Engineer: The target is a bacterial HNH domain-containing protein, possibly just one domain of it: MFASPEREAGMIGEYECELCERIVGEVTKHHLIPRTRHSNKKNKKEFDRTEVRTRLALFCRPCHKQVHAVLTEKQLERDYNTLDFLKEHEEIAKFIAWIKTKPAGTQVTVRTNKKKGR

The starting design is a nanobody, numbered sequentially along its chain: EVQLQASGGGFVQPGGSLRLSCAASGSLLRVGVVGWFRQAPGKEREFVSAIELVGGSESYYADSVKGRFTISRDNSKNTVYLQMNSLRAEDTATYYCAPASQLYGRDREDYWGQGTQVTVSS

A model of the two together, with the target as the first chain:
Amino acid sequence: MFASPEREAGMIGEYECELCERIVGEVTKHHLIPRTRHSNKKNKKEFDRTEVRTRLALFCRPCHKQVHAVLTEKQLERDYNTLDFLKEHEEIAKFIAWIKTKPAGTQVTVRTNKKKGR
Amino acid sequence: EVQLQASGGGFVQPGGSLRLSCAASGSLLRVGVVGWFRQAPGKEREFVSAIELVGGSESYYADSVKGRFTISRDNSKNTVYLQMNSLRAEDTATYYCAPASQLYGRDREDYWGQGTQVTVSS
Repeated sequence: MFASPEREAGMIGEYECELCERIVGEVTKHHLIPRTRHSNKKNKKEFDRTEVRTRLALFCRPCHKQVHAVLTEKQLERDYNTLDFLKEHEEIAKFIAWIKTKPAGTQVTVRTNKKKGR
Repeated sequence: EVQLQASGGGFVQPGGSLRLSCAASGSLLRVGVVGWFRQAPGKEREFVSAIELVGGSESYYADSVKGRFTISRDNSKNTVYLQMNSLRAEDTATYYCAPASQLYGRDREDYWGQGTQVTVSS
């Protein structure tokens, strides 16, 4: 089981989720380059080491969970390392369109794409 | 979507100072991190500095500017600043600011918008 984003300490307040754009009471930090890959040799070559640590977005927990259910850390690092790229992913875009119609606090069952071995 | 606009560039002698501004079209609370980047003619765009706007307010600097540049913010004006001191000819570039969540570390020029020109020359 992938480590859940729900283990990340959340920031309580009034925030806009950067993925779904709903106003929510809690967001977590999503590392666009996963922390387990920050010291990877490719990251050092492709991104400034300090810059990698700054590549953050603020997601509500359902959005954060959905991103990690759909995409592997390698895919996140290589192909979906910006918010715009994430929003262009077919499954992520469908989820965003759906969840944007729901009130904050709507209970959401996160679905996983088991073909992500790619 | 929060739009960021860089301004404050100009012509300055070596050793001089400039302060760049990055004004947001909406609340900075909608942006987790703002970054500054620069591109000189014939060179790749490079990271300069960044500031976390939510949480601990941590600041980051590329080695080439550490000790000379200071990033800060004024939430009441929805603006991030880059104070550039002890400027050198090598700092001549177009400077851009952008949300780190939408930073285009790939070569997508249409995402960077307008920058502000800083020219350091005697």

How does it sit?

Analyst: All the structures and binding changes here are computed predictions, not measurements. In CDR1, Arg30 forms a salt bridge with the target's Glu16, and Val33 rests on its Leu56. In CDR2, Val54 lies against the target's Met11, Tyr15 and Leu58, while Glu52 and Glu58 pair with its Lys29 and Arg53. Ala50 and the framework's Phe47 and Tyr60 cover the target helix around Thr54. Ser101, in CDR3, hydrogen-bonds to the target's Glu18. Each round is compared with the reference, the best design so far.

Engineer: Start with Val54 to Tyr, where the valine meets the target's Met11, Tyr15 and Leu58.

Analyst: Predicted binding is about the same, so the reference stands. Tyrosine keeps the target's Tyr15 and Leu58, loses Met11, reaches Lys29 and hydrogen-bonds to the backbone of Val27. The gains and the loss may cancel.

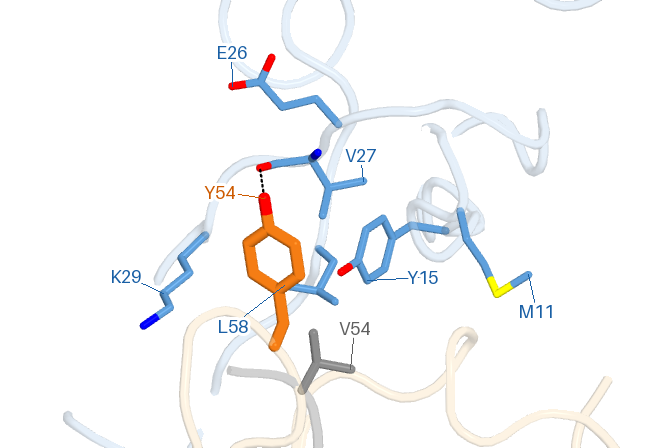
Val54 to Tyr, with the old side chain gray, the new one orange, and target residues including Met11, Tyr15 and Val27 blue. Each close-up shows one of several predicted models, with close polar atoms joined by dashes; the text follows the consensus of the predictions, so the two can differ.

Engineer: What about Leu103 to Pro? That CDR3 leucine has no consistent target contact.

Analyst: It is expected to bind much as the reference does, and leucine stays. Proline only brushes the target's Arg55, and Ser101 loses contact with the target's Ala57. This side chain probably contributes little either way.

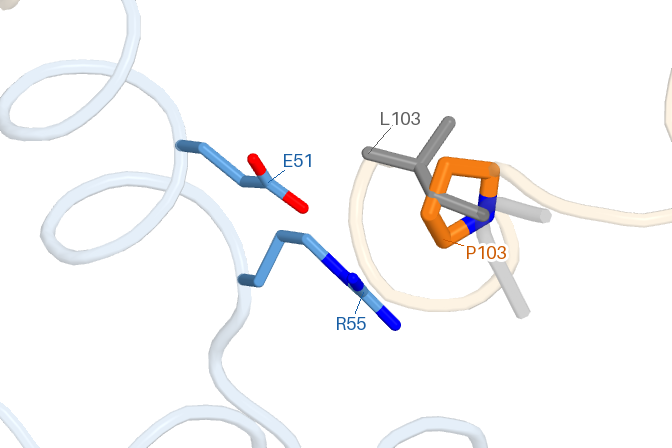
Leu103 to Pro beside the target's Glu51 and Arg55.

Engineer: And Ser101 to Asp? Besides bonding to the target's Glu18, the serine touches its Ala57 and Leu83.

Analyst: That is expected to be a far weaker binder, and it is dropped. No reliable pose emerges. A plausible cause is repulsion from putting one carboxylate beside another, the target's Glu18.

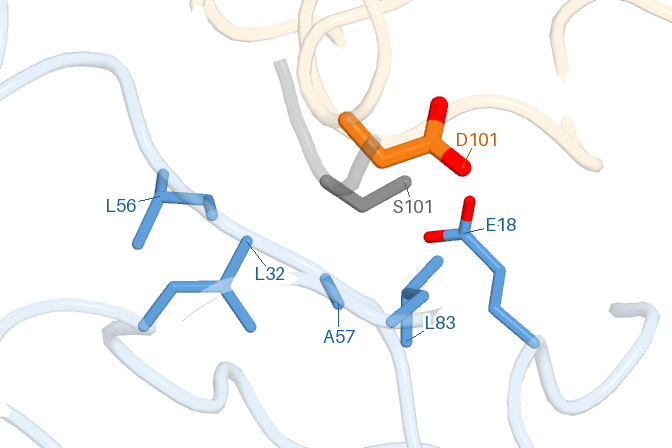
Ser101 to Asp near the target's Glu18, Ala57 and Leu83.

Engineer: How does Tyr104 to Trp fare? This CDR3 tyrosine just grazes the target's Thr82.

Analyst: No real change in binding is predicted, so tyrosine remains. Tryptophan lies against the target's Phe47, Glu51 and Arg55 and hydrogen-bonds to its Thr54. Why those contacts bring no gain is unclear.

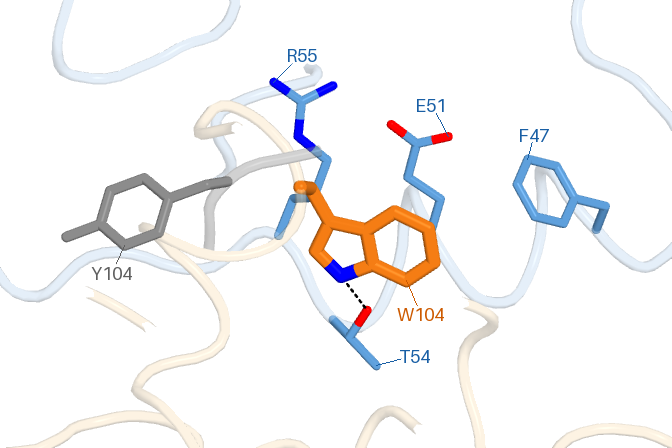
Tyr104 to Trp by the target's Phe47, Glu51, Thr54 and Arg55, with the old binder overlaid on the new pose.

Engineer: Take Ser101 to Gln, again replacing the hydrogen-bond partner of the target's Glu18.

Analyst: A weaker binder is expected, and serine is retained. Again the pose is uncertain. Glutamine is neutral, so charge can't be the whole story here; the site may also be short of room.

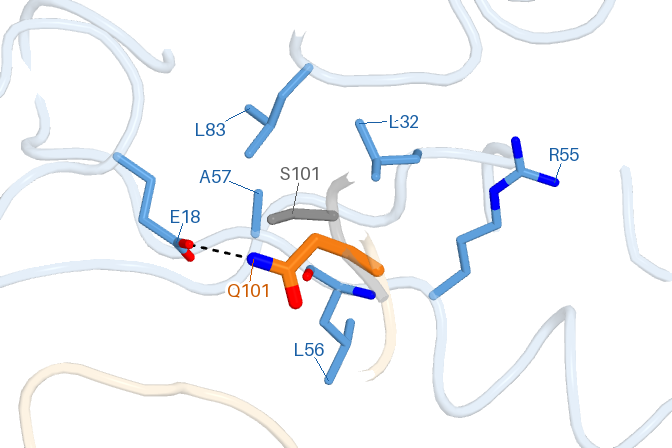
Ser101 to Gln near the target's Glu18, Leu56 and Ala57.

Engineer: What does Arg30 to Pro do? The arginine lies along the target's Glu16 and makes that salt bridge.

Analyst: This design is expected to be a stronger binder and becomes the reference. Pro30 sits against the target's Tyr15, and neighbouring Leu29 gains contact with the target's Glu14. Proline pairs well with aromatic rings and restricts the backbone, which may outweigh the lost salt bridge.

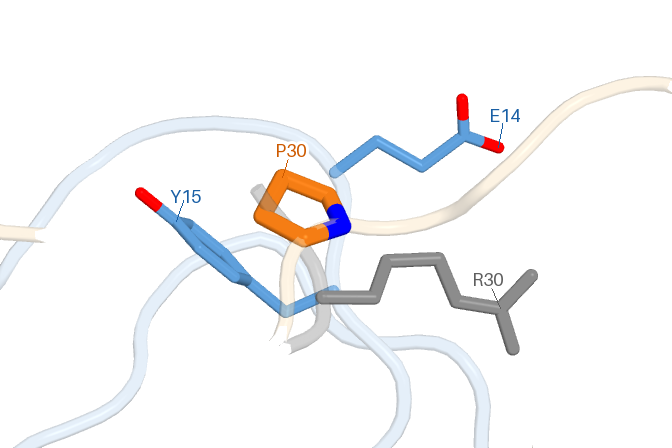
Arg30 to Pro by the target's Glu14 and Tyr15, with the old binder overlaid on the new pose.

Engineer: With Pro30 in place, what about Gly32 to Met? This CDR1 glycine is only just within reach of the target's Leu58.

Analyst: The mutation is expected to make a much weaker binder, so it is discarded. There is no dependable pose to inspect, but methionine may be too long for the space.

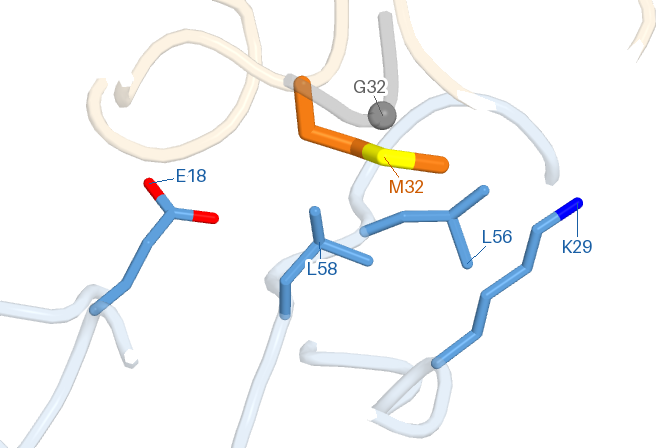
Gly32 to Met near the target's Glu18, Leu56 and Leu58.

Engineer: Next is Gln102 to Arg in CDR3. The glutamine skims the target's Glu18 and Leu83.

Analyst: With arginine it is expected to be a stronger binder, and it takes over as the reference. Arg102 itself only skims the target's Leu83, but the binder's Arg106 gains a backbone hydrogen bond to the target's Asp84. The benefit may be indirect, through loop position or added positive charge near acidic target residues.

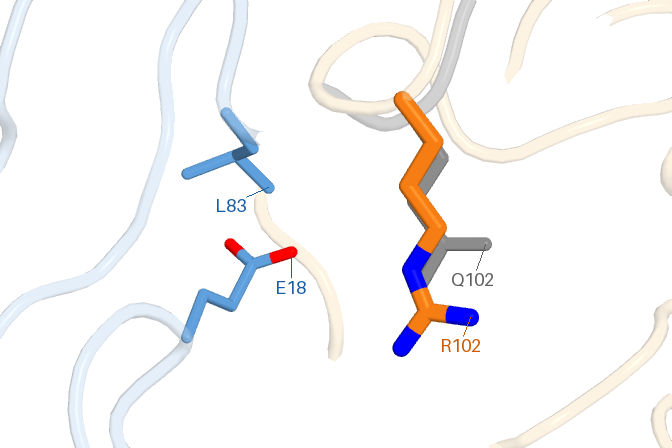
Gln102 to Arg beside the target's Glu18 and Leu83.

Engineer: And Gly32 to Met on this reference, where the glycine lightly touches the target's Leu56 and Leu58?

Analyst: Once more, a far weaker binder is expected, and the reference holds. Methionine reaches the target's Leu58, but the nanobody shifts: its Phe37 meets the target's Phe47, while its Leu29 leaves the target's Glu14. That suggests the side chain fits only by displacing the binder.

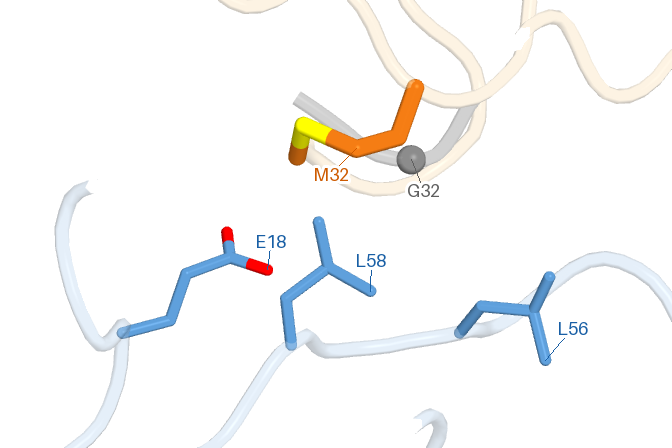
Gly32 to Met by the target's Glu18, Leu56 and Leu58.

Engineer: What about Gly32 to Ala, next to the same two target leucines?

Analyst: That is expected to be a stronger binder, so Ala32 joins Pro30 and Arg102 in the reference. Its methyl group nestles against the target's Leu56 and Leu58. The binder's Val54 gains contact with the target's Tyr15, and its Gly55 makes a backbone hydrogen bond to the target's Lys29. One methyl seems to fill a small hydrophobic gap without crowding it.

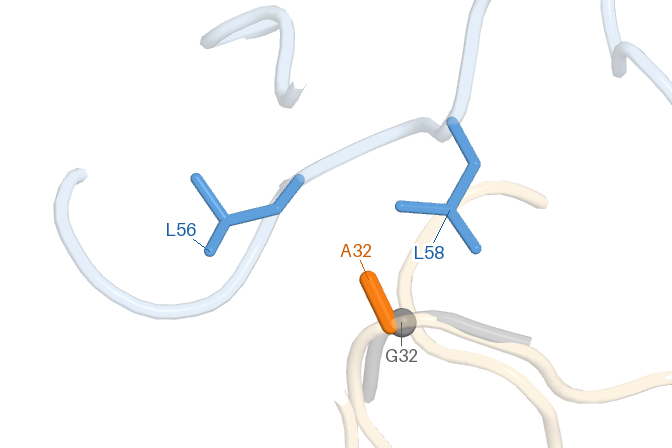
Gly32 to Ala beside the target's Leu56 and Leu58.

Engineer: Consider Ala100 to Pro. This CDR3 alanine has marginal contact with the target's Thr54 and Arg55.

Analyst: Expected binding hardly moves, and alanine stays. Proline presses on both residues, and Val54 adds a backbone hydrogen bond to the target's Lys29. However, Ala50 loses the target's Thr54 and Tyr60 loses its Thr50, so this looks like a trade.

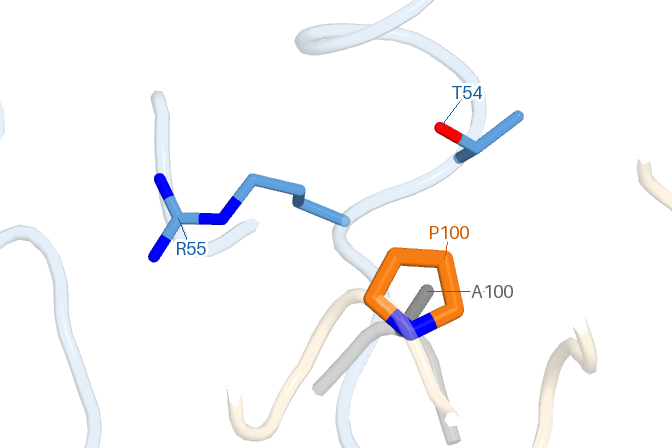
Ala100 to Pro beside the target's Thr54 and Arg55.

Engineer: And Leu29 to Met in CDR1? The leucine rests on the target's Glu14, Tyr15, Glu16 and Ile23.

Analyst: The two designs are expected to bind comparably, so leucine is kept. Methionine touches the same residues, and Val54 picks up that backbone bond to the target's Lys29. Either medium-sized hydrophobic side chain appears to suit this patch.

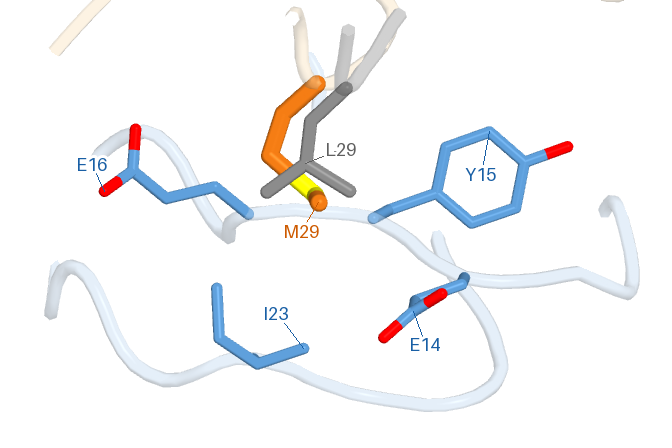
Leu29 to Met by the target's Glu14, Tyr15, Glu16 and Ile23.

Engineer: What happens with Tyr104 to Lys? The tyrosine now lies against the target's Glu51 and Arg55.

Analyst: It is expected to be neither a stronger nor a weaker binder, and isn't adopted. Lysine forms a salt bridge with the target's Glu51 but leaves its Arg55, and Ala50 loses the target's Thr54. With tryptophan also neutral, this position seems tolerant.

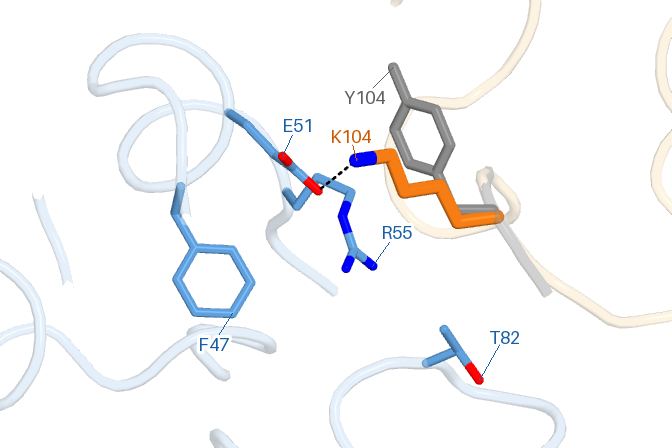
Tyr104 to Lys near the target's Glu51 and Arg55.

Engineer: How about Ser101 to Asn? The serine still bonds to the target's Glu18 and touches its Ala57.

Analyst: Asparagine is expected to give a weaker binder, so serine stays. It keeps the bond to the target's Glu18 and adds packing and a backbone hydrogen bond at its Leu56. But the binder's Ala50, Gly55 and Tyr60 lose their contacts with the target's Thr54, Lys29 and Thr50, respectively. All three replacements here are larger than serine, so extra bulk may unseat the surrounding interface.

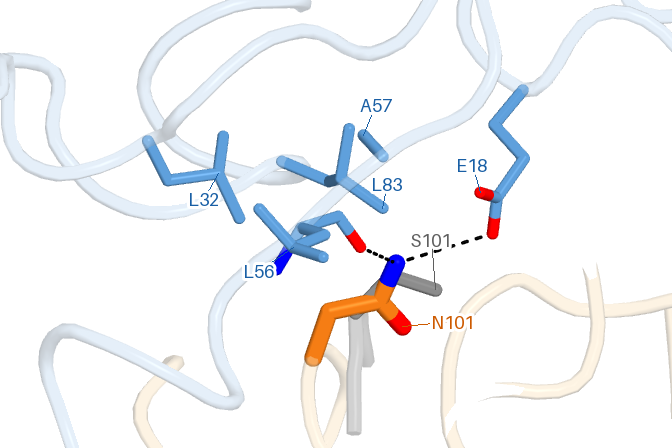
Ser101 to Asn by the target's Glu18, Leu56 and Ala57.

Engineer: Then Val54 to Gln, with the valine against the target's Met11, Tyr15 and Leu58?

Analyst: A much weaker binder is expected, and the reference is unchanged. Glutamine keeps the target's Tyr15 and Leu58 but loses Met11. Pro30 slides from the target's Tyr15 to its Glu16, Leu29 leaves the target's Glu14, and Gly55 loses its hydrogen bond. A longer, polar side chain probably fits this hydrophobic patch poorly.

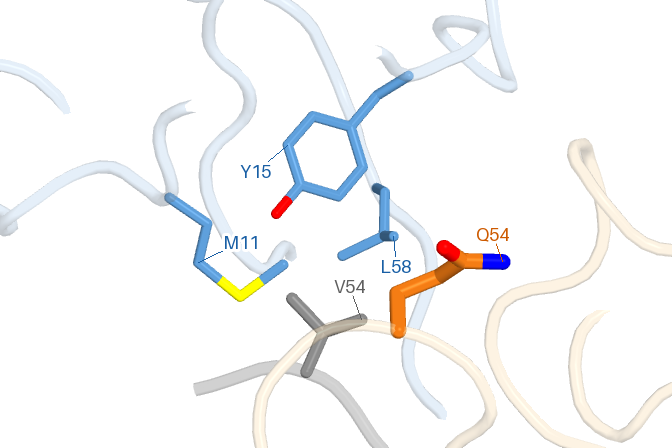
Val54 to Gln by the target's Met11, Tyr15 and Leu58.

Engineer: What about Glu52 to Tyr? The glutamate forms a salt bridge with the target's Lys29.

Analyst: Binding is expected to stay roughly level, and glutamate remains. Tyrosine rests on the target's Leu56 and hydrogen-bonds to the backbone of its Arg53, while Val54 loses the target's Leu58. The new contacts may offset the missing ones.

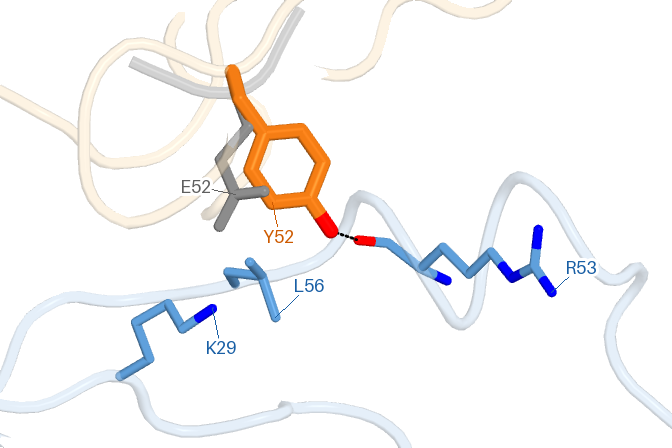
Glu52 to Tyr near the target's Lys29, Arg53 and Leu56.

Engineer: And Ala32 to Tyr, where the alanine sits against the target's Leu56 and Leu58?

Analyst: This is expected to be a far weaker binder, so alanine is retained. Tyrosine touches the target's Glu18 and Leu58 and hydrogen-bonds to the backbone of its Glu16. Yet Leu29 loses the target's Glu14 and Glu16, and Pro30 loses its Tyr15. As with methionine, bulk here seems to pry CDR1 away.

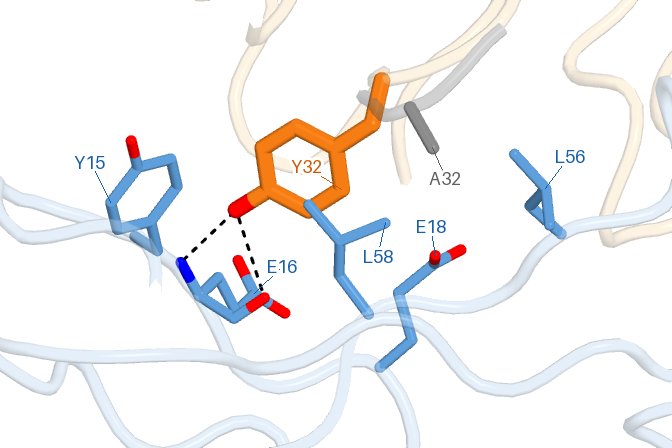
Ala32 to Tyr by the target's Glu16, Glu18, Leu56 and Leu58.

Engineer: What of Val33 to Phe? The valine contacts the target's Thr54 and Leu56.

Analyst: Little difference in binding is expected, and valine stays. Phenylalanine keeps both partners, and Val54 gains the backbone bond to the target's Lys29. Meanwhile Ala50 loses the target's Thr54, and Arg106 loses a salt bridge with the target's Glu88. There seems to be room for a ring, but no net reward.

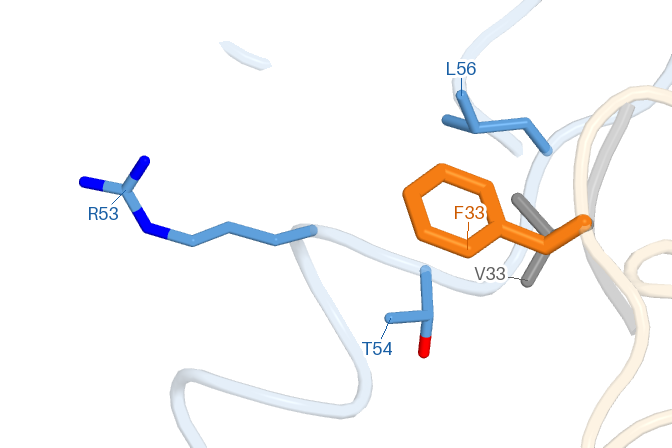
Val33 to Phe beside the target's Arg53, Thr54 and Leu56.

Engineer: And Val54 to Tyr on the current reference? The valine still meets the target's Met11, Tyr15 and Leu58.

Analyst: Here it is expected to be a much weaker binder, and is not carried forward. Tyrosine keeps the target's Met11 and Tyr15 but loses Leu58. The binder's Leu29, Ala50 and Gly55 also lose their contacts with the target's Glu14, Thr54 and Lys29. The same mutation is neutral in the starting design, so the intervening changes may leave less freedom to accommodate a ring.

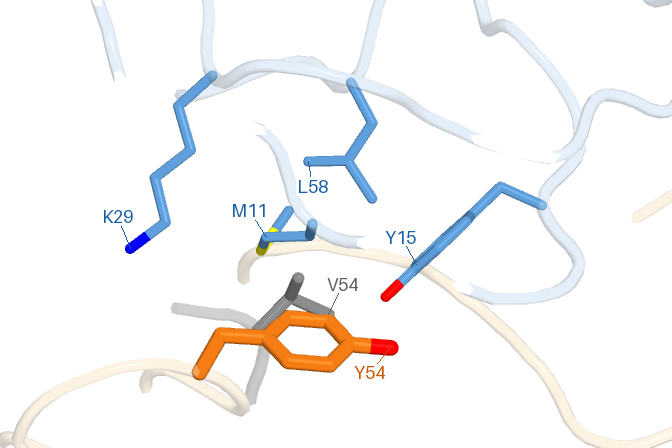
Val54 to Tyr by the target's Met11, Tyr15, Lys29 and Leu58.

Engineer: Which design comes out best overall?

Analyst: The one carrying Arg30 to Pro, Gly32 to Ala and Gln102 to Arg. It is expected to be a far stronger binder than the start, and its interface is predicted with confidence. Its sequence is: EVQLQASGGGFVQPGGSLRLSCAASGSLLPVAVVGWFRQAPGKEREFVSAIELVGGSESYYADSVKGRFTISRDNSKNTVYLQMNSLRAEDTATYYCAPASRLYGRDREDYWGQGTQVTVSS

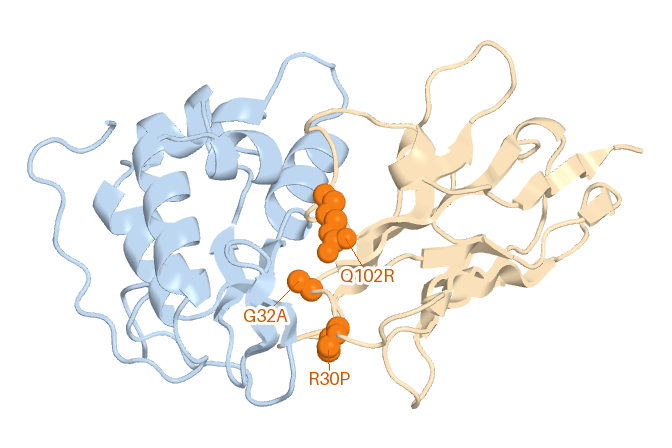
The whole final complex, with the target pale blue, the binder pale orange and the side chains that differ from the start as orange spheres.

Engineer: So what does this target want from a binder?

Analyst: The predictions favor compact, nonpolar side chains against the target's Tyr15, Leu56 and Leu58: proline at binder position 30, alanine at 32 and valine at 54. Leucine or methionine suits 29, and valine or phenylalanine suits 33. In CDR3, they favor a small hydrogen-bond donor, serine, at 101 facing the target's Glu18, and arginine over glutamine at 102. The binder's Arg106 engages the target's Asp84, Phe85 and Glu88, while Phe47, Ala50 and Tyr60 cover the target's Thr50 to Thr54, though none of those four is varied here.

Positions 52, 100, 103 and 104 tolerate the alternatives tried, without gain. The predictions argue against bulky residues at 32, larger or acidic ones at 101, and glutamine at 54, or tyrosine there once the other mutations are in place. A new contact seems to help little when making it dislodges the rest of the interface.